The starting design was an 83-residue minibinder that sat with its second and third helices against a DUF1488 domain-containing protein from Nitrobacteraceae. All structures and binding effects here were computed rather than measured, and may be mistaken.

Target sequence: MSLTFLRAQGHDYQTGTFLFVMADGATEIQCGVSDSAMDDAEKARNVRESQRGDQFARLQNRITTCAAQKHSDGHLEAGPTRILVRSIDLTPRR

Starting binder: MLSPKEEMEKLKKQSEPLIKKIKKVAKLKKVEESDDYKRLSKSFDYLEKYFENAKYTEKNIQAARGIVKNLEYILEYLEELAQ

Computed backbone of the complex, before any changes:
Amino acid sequence: MSLTFLRAQGHDYQTGTFLFVMADGATEIQCGVSDSAMDDAEKARNVRESQRGDQFARLQNRITTCAAQKHSDGHLEAGPTRILVRSIDLTPRR
Amino acid sequence: MLSPKEEMEKLKKQSEPLIKKIKKVAKLKKVEESDDYKRLSKSFDYLEKYFENAKYTEKNIQAARGIVKNLEYILEYLEELAQ
């Protein structure tokens, strides 16, 4: 079945990523969404660090749908954030 | 077929030209300074260490397949960007 959102973890300034956790049954999956993915989705500029939590909350349903789709498609990252939602996922251009 | 070790080596060999192409296309499309590319570029170091250190288990081979599949997806996207 699809993944479910468990919790937000907050913005990681070092990597420019908002971190969150999804559940696949009993298994927790470390996820993230990039700053540029969120900014592109809102056509935003100059978003401050302190605004990233609210930005994530506004986009949460779209972001978690994309994370679930990436998990289903088997698109994995090499690092500890196994599922990363990028602009290509959240705001695809075809 | 392939043994677990041979499968991992095949996946490593598949990733090398993909990474090279991604770097080239990212430069041509002028996206090297984006946060998405910066994070991707850092992940190339993680990928190298992954292939050096991962045990040859089915779980790790499946993860490597997913990583290569994601690199293919990203390259496709970069190639389709407007010039």

On the binder's helix 2, Asp36 hydrogen-bonded to target serines, Arg39 reached a group of target threonines, and Tyr46 and Leu47 rested on target Ala78. Helix 3 followed the target loop around His75 and continued toward target Ile88, with binder Gly66 making a backbone-to-backbone hydrogen bond to target Leu76. Each trial mutated the incumbent, the best design up to that point.

## Trial 1: Y73V

Binder Tyr73, on helix 3, lay against target His75 and Ile88 and hydrogen-bonded to Asp89. With valine there, the design ranked worse. It could not be placed reliably on the target, perhaps because valine was too short to cover the surface that the ring had spanned.

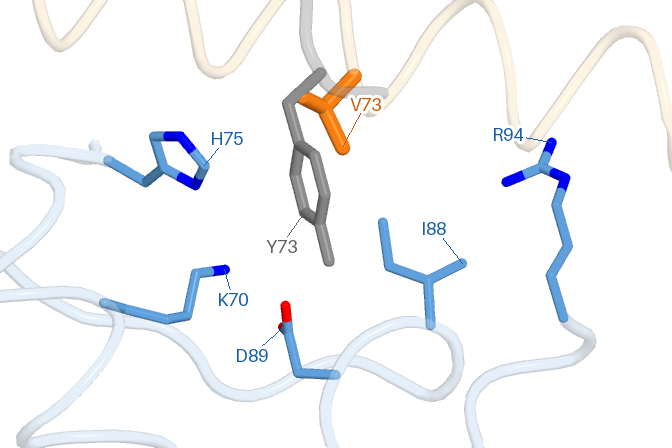
Y73V near target His75, Ile88 and Asp89, with the old side chain gray, the new one orange and target residues blue. Here and below, any dashes link polar atoms that lie close in one sampled model; the discussion ignores those that don't recur across predictions.

## Trial 2: S43H

Histidine replaced Ser43, a helix 2 residue that only grazed target Glu77 and Ala78. Computed binding went down sharply. No dependable pose emerged, and a ring may have needed more room than this spot beside the target loop offered.

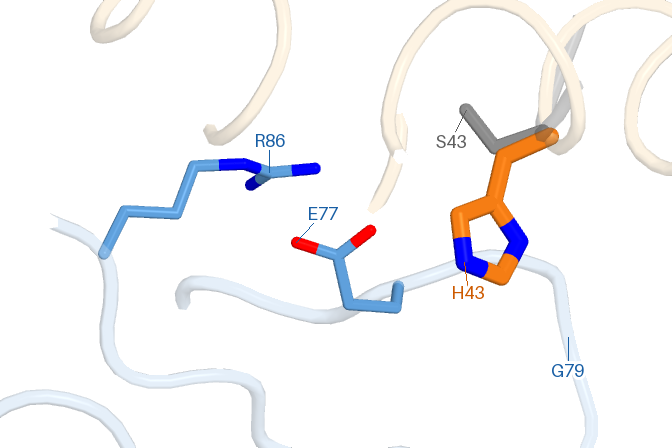
S43H laid onto the earlier pose, beside target Glu77, Gly79 and Arg86.

## Trial 3: L47V

Leu47, which rested on target Ala78 from helix 2, was shortened to valine. The mutation was expected to enhance affinity greatly, and the variant became the incumbent.

Val47 still touched Ala78. Elsewhere, binder Tyr77 gained contacts with target Pro92 and Arg93, while binder Asp36 lost some of its own and came near the like charge of target Asp40. The smaller side chain may have let the helices settle differently.

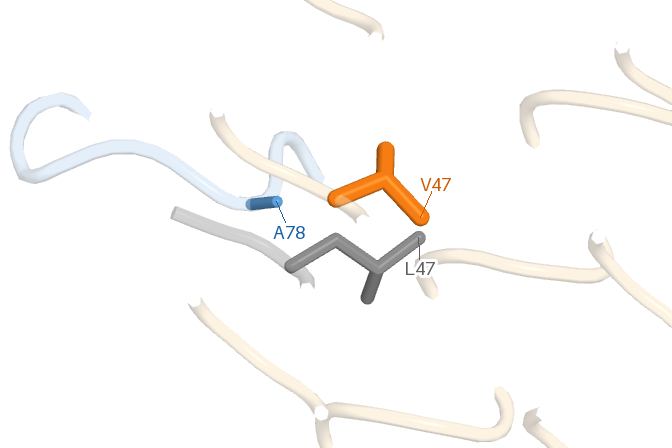
L47V beside target Ala78.

## Trial 4: N70L and Y73Q

Both mutations fell on helix 3. Binder Asn70 had touched target His75 and hydrogen-bonded to Glu77 and the Leu76 backbone, while binder Tyr73 had contacted target His75, Ile88 and Asp89. The pair ranked far worse and left the pose uncertain. Lost polar contacts, lost ring packing or both could have been responsible.

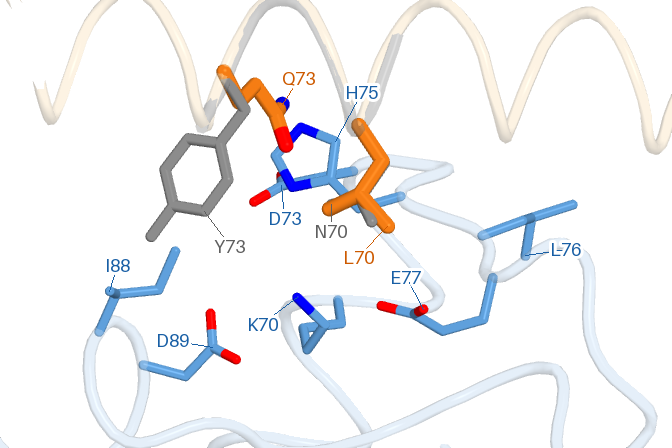
N70L and Y73Q laid onto the earlier pose, near target His75, Leu76, Glu77 and Ile88.

## Trial 5: R39Y

In the incumbent, Arg39 on helix 2 hydrogen-bonded to target Thr17 and the backbones of Thr15 and Gly16, and leaned on Ser34. Tyrosine in its place was expected to hurt badly. The ring met target Thr15, Thr17 and Leu84 and bonded to Thr81, but this apparently did not make up for the lost backbone hydrogen bonds.

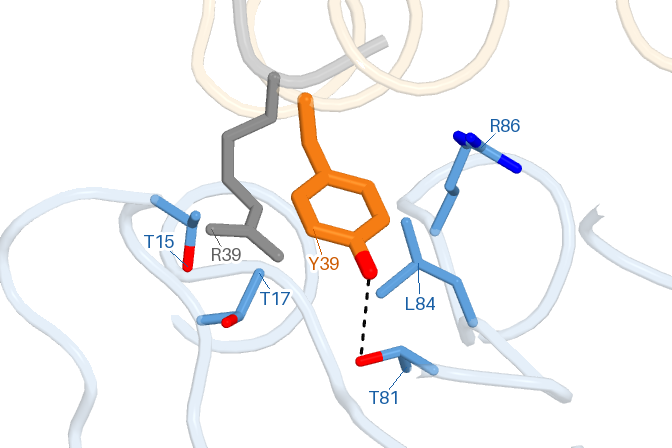
R39Y near target Thr15, Thr17, Thr81 and Leu84, with the old binder laid onto the new pose.

## Trial 6: R39H

The same arginine, with its bonds to target Thr15, Gly16 and Thr17, was changed to histidine. Computed binding went up, and R39H joined L47V in the incumbent.

His39 kept the bonds to Thr17 and the Thr15 backbone and nestled against target Ser34 and Leu84. Next door, binder Leu40 gained contact with target Arg86. A compact polar ring probably suited this patch by retaining hydrogen bonds with less bulk and flexibility.

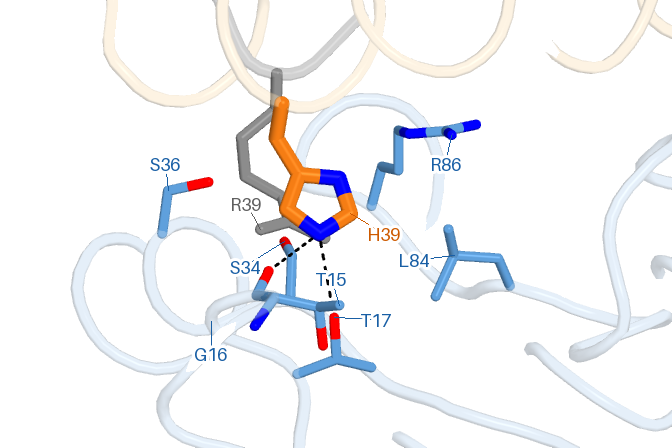
R39H among target Thr15, Gly16, Thr17, Ser34 and Leu84.

## Trial 7: N70M and Y77A

On helix 3, Asn70 had touched target His75 and Leu76 and bonded to Glu77. Binder Tyr77 had covered target Ile88 and Pro92 and bonded to the Arg93 backbone. Replacing both was expected to reduce affinity greatly. Met70 touched His75 and Glu77 without a hydrogen bond, and Ala77 reached only Ile88, so either mutation could have been costly.

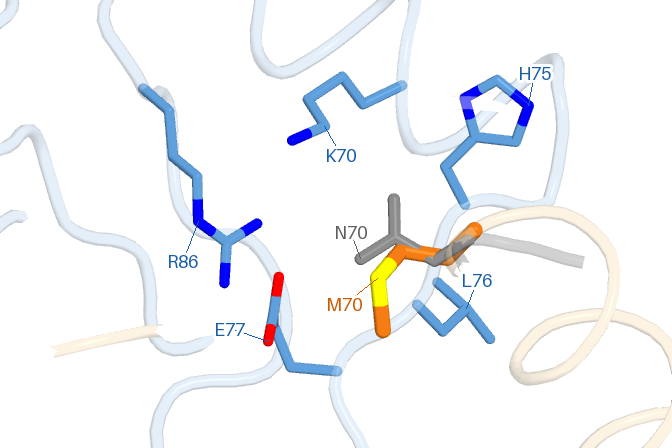
N70M beside target His75, Leu76 and Glu77.

## Trial 8: L40F

Leu40 on helix 2, which lay against target Arg86, became phenylalanine. Computed binding was essentially unchanged, and the incumbent kept its leucine. Phe40 met the same arginine, and a new bond from binder His39 to that residue may have offset contacts lost elsewhere.

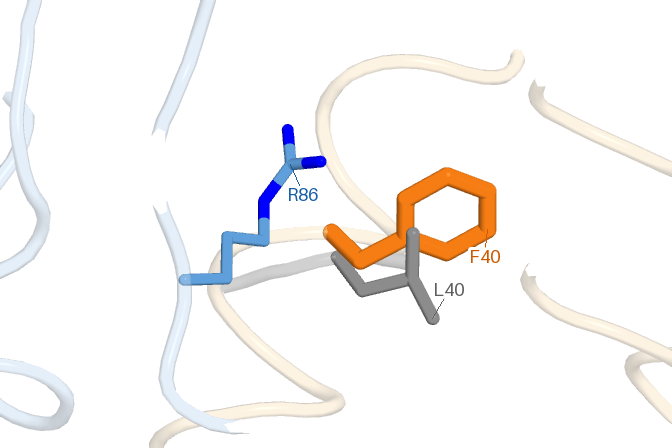
L40F beside target Arg86.

## Trial 9: L40E and Y73L

This pair altered binder Leu40, next to target Arg86, and binder Tyr73, next to target His75, Ile88 and Asp89. The variant ranked far worse. Glutamate can pair with arginine, but there was no trustworthy pose to show such a bridge, and the two mutations' effects could not be separated.

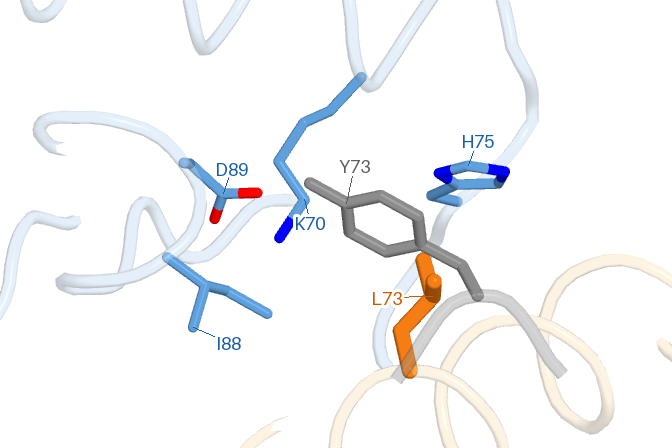
Y73L near target His75, Ile88 and Asp89.

## Trial 10: D36Q and I67R

Asp36 on helix 2 had hydrogen-bonded to target Ser36 and Ser87, and Ile67 on helix 3 had fitted against target Leu76, Glu77 and Ala78. With both mutated, computed binding fell steeply. The binder's placement was unresolved. Disturbing the serine bonds or putting a long, charged side chain into a snug site might explain the drop.

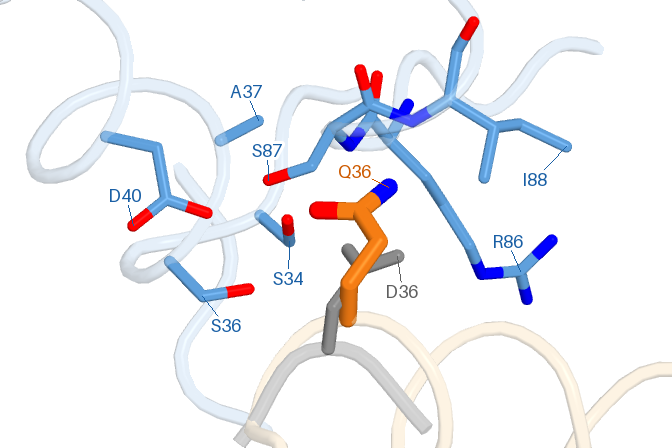
D36Q laid onto the earlier pose, near target Ser34, Ser36 and Ser87.

## Trial 11: I67L

Binder Ile67, against target Leu76, Glu77 and Ala78, was exchanged for its isomer leucine. This was expected to reduce affinity severely, and no reliable pose was found. Since size and hydrophobicity hardly changed, the target loop probably depended on where the side chain branched.

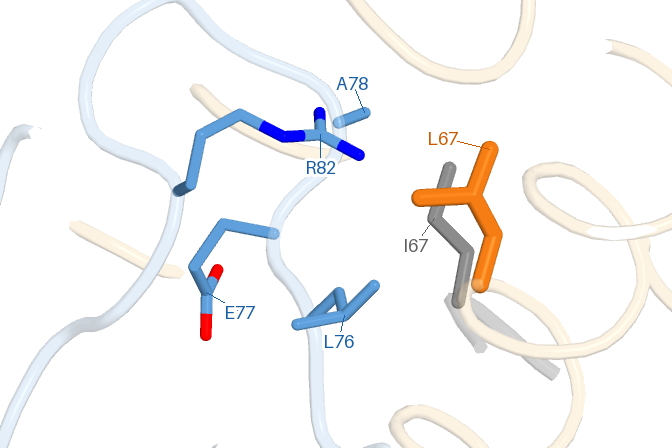
I67L beside target Leu76, Glu77 and Ala78.

## Trial 12: I67W and Y77K

Tryptophan replaced binder Ile67 on the target's Leu76 to Ala78 stretch, and lysine replaced binder Tyr77 by target Ile88, Pro92 and Arg93. Together they ranked far worse. Trp67 touched target Glu77 and Ala78 but missed Leu76, and Lys77 found no lasting partner, suggesting a poorer fit at both sites.

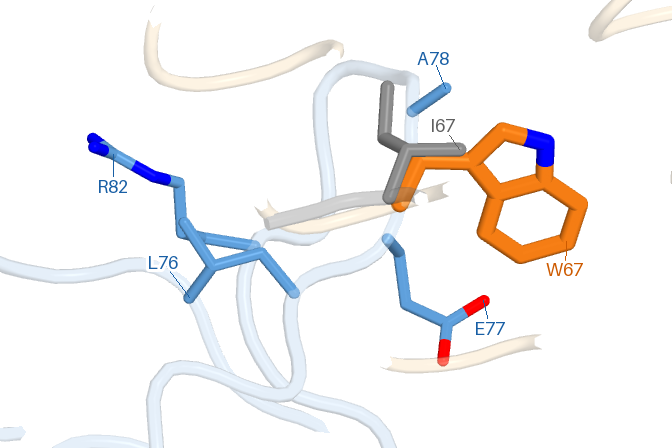
I67W near target Leu76, Glu77, Ala78 and Arg82.

## Trial 13: Y73L and Y77L

These two helix 3 tyrosines, which between them contacted target His75, Ile88, Asp89, Pro92 and Arg93, both became leucine. Computed binding went down by a wide margin. Leu73 retained only His75, and Leu77 only Ile88. Hydrophobicity alone seemed a poor substitute for the pair's reach and hydrogen bonding.

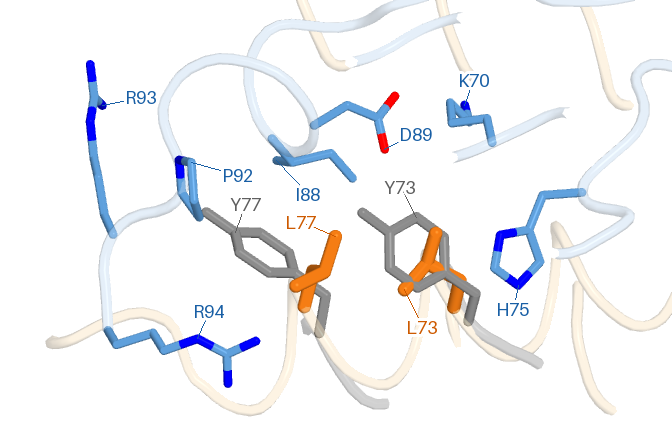
Y73L and Y77L with target His75, Ile88, Asp89, Pro92 and Arg93.

## Trial 14: D36H and Y73S

Binder Asp36 had bonded to target Ser36 and Ser87, while binder Tyr73 had spanned target His75, Ile88 and Asp89. The double mutation was expected to hurt considerably. With no clear pose, the cause remained open, though the variant lacked both a compact hydrogen-bond acceptor and a broad packing surface.

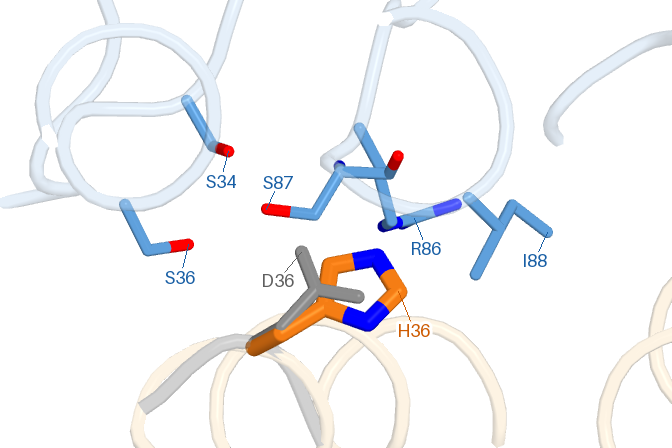
D36H laid onto the earlier pose, near target Ser36, Arg86 and Ser87.

## Trial 15: L40Y

Tyrosine took the place of binder Leu40 against target Arg86. The design ranked worse. Tyr40 kept that contact, but binder Asp36 lost a bond to target Ser87, and binder Tyr77 let go of target Pro92 and Arg93. Because phenylalanine had been tolerated, the added hydroxyl was the likely difficulty.

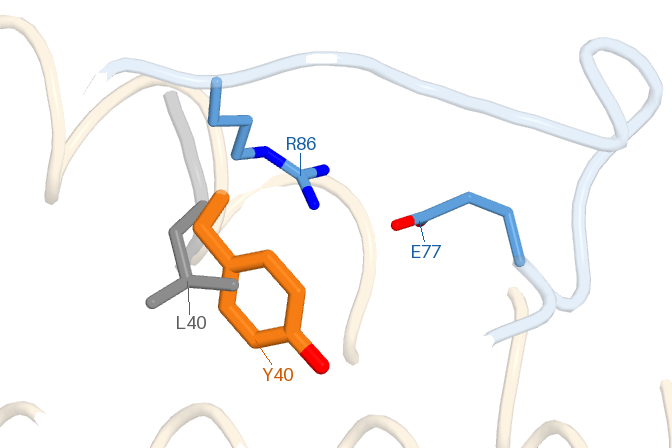
L40Y near target Glu77 and Arg86.

## Trial 16: S43N

Binder Ser43, now just brushing target Glu77 and Arg86, became asparagine. Computed binding dropped a long way. Yet Asn43 formed hydrogen bonds to target Glu77 and the backbones of Ala78 and Gly79, so the contacts did not explain the result. As with histidine, a larger side chain may have crowded the site.

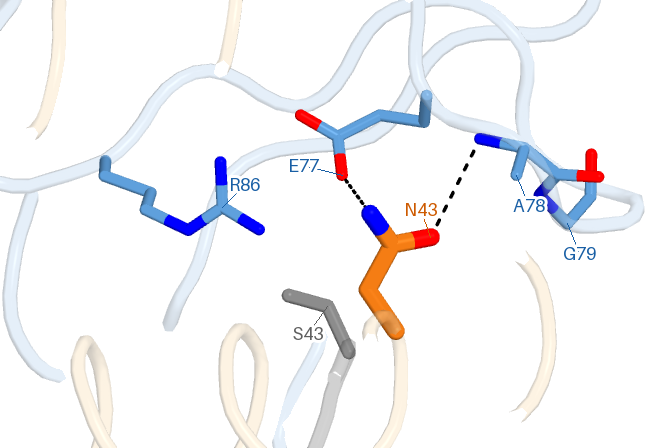
S43N beside target Glu77, Ala78 and Gly79.

## Trial 17: D36H

Here histidine replaced binder Asp36, the partner of target Ser36 and Ser87, with no accompanying mutation. It ranked far worse. The pose shifted, with His36 bonding to target Thr15 and Thr17 while binder His39 lost its bonds to them. The aspartate had probably helped hold helix 2 in register.

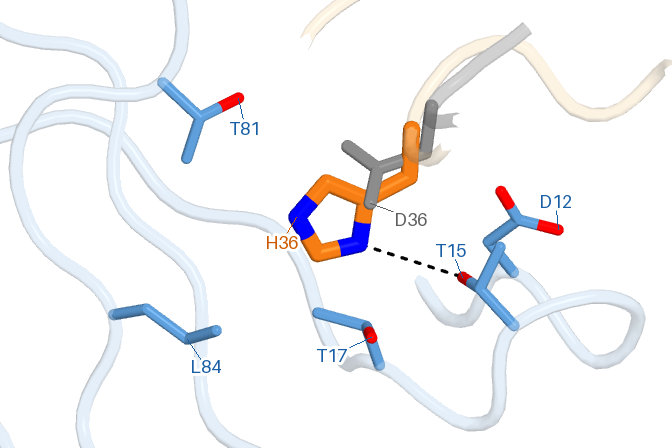
D36H near target Thr15 and Thr17, with the old binder laid onto the new pose.

## Trial 18: Y46N and N70H

Tyr46 on helix 2 had covered target Ala78, Gly79 and Pro80. Asn70 on helix 3 had touched target His75 and Leu76 and bonded to Glu77. The two mutations together were expected to help, and both passed into the incumbent.

Asn46 made only faint contact with the target. Binder His70 stayed against His75 and Leu76 and hydrogen-bonded to target Lys70. Binder His39 traded its bond with target Thr17 for one with Arg86, and binder Tyr73 lost its bond to target Asp89. The gain could have come from the new histidine, reduced bulk at position 46, or both.

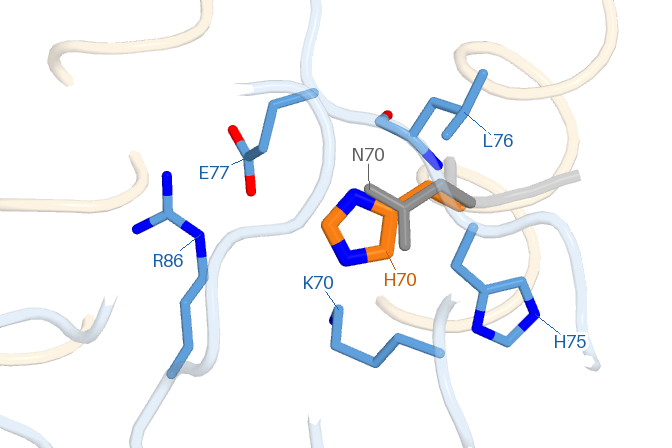
N70H among target Lys70, His75, Leu76 and Glu77.

## Trial 19: H39W

Binder His39, bonded to target Arg86 and the Thr15 backbone, was enlarged to tryptophan. This was expected to reduce affinity. Trp39 lay against target Arg86 and Ile88 without either hydrogen bond, and binder Asp36 swapped its bonds to target Ser87 for a salt bridge with Arg93. Like tyrosine, the larger ring seemed ill suited to bonding with the target backbone here.

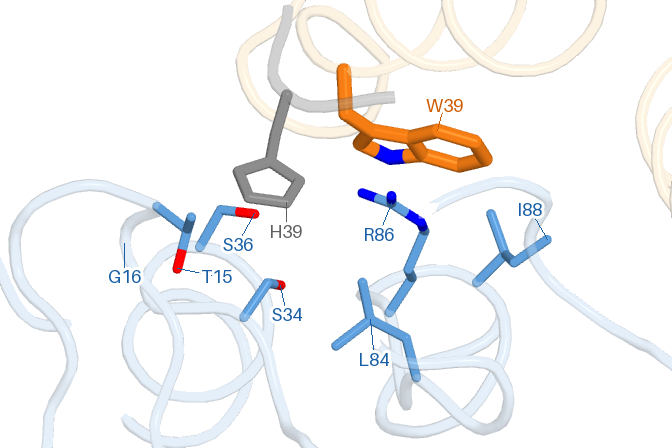
H39W near target Thr15, Arg86 and Ile88.

## The best design and what the predictions favored

The best design came from trial 18 and carried R39H, Y46N, L47V and N70H. It ranked far better than the start, and its interface was predicted with confidence.

Final binder: MLSPKEEMEKLKKQSEPLIKKIKKVAKLKKVEESDDYKHLSKSFDNVEKYFENAKYTEKNIQAARGIVKHLEYILEYLEELAQ

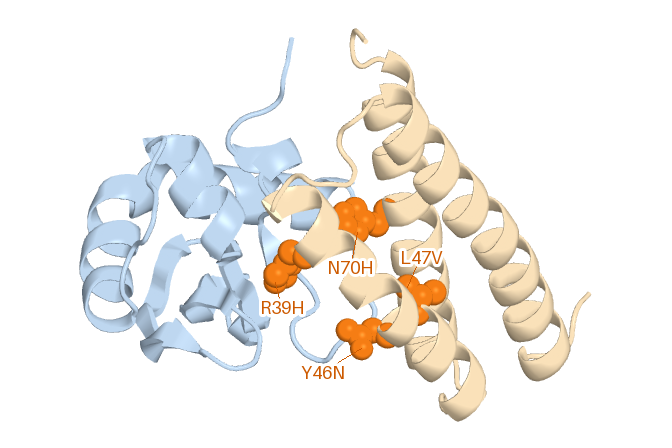
The final complex, with the target pale blue, the binder pale orange and side chains that differ from the start as orange spheres.

On the binder's helix 2, the predictions favored compact side chains: aspartate at 36 to bond with target Ser87, histidine at 39 to reach the target's Thr15 backbone, a small serine at 43, and valine at 47 against target Ala78. Either leucine or phenylalanine at 40 suited target Arg86.

On helix 3, they favored a close fit to the target loop, with isoleucine at 67 beside the backbone bond made by binder Gly66, which was never varied. Tyrosines at 73 and 77 covered target His75, Ile88 and Pro92, although position 77 was only changed alongside other mutations. Histidine at 70 and asparagine at 46 were supported only as a pair.

The predictions argued against large aromatics at binder position 39, histidine at 36, tyrosine at 40, enlarging Ser43, reshaping Ile67 and trimming the helix 3 tyrosines. Side-chain fit appeared to matter more to this target than simply adding hydrogen bonds.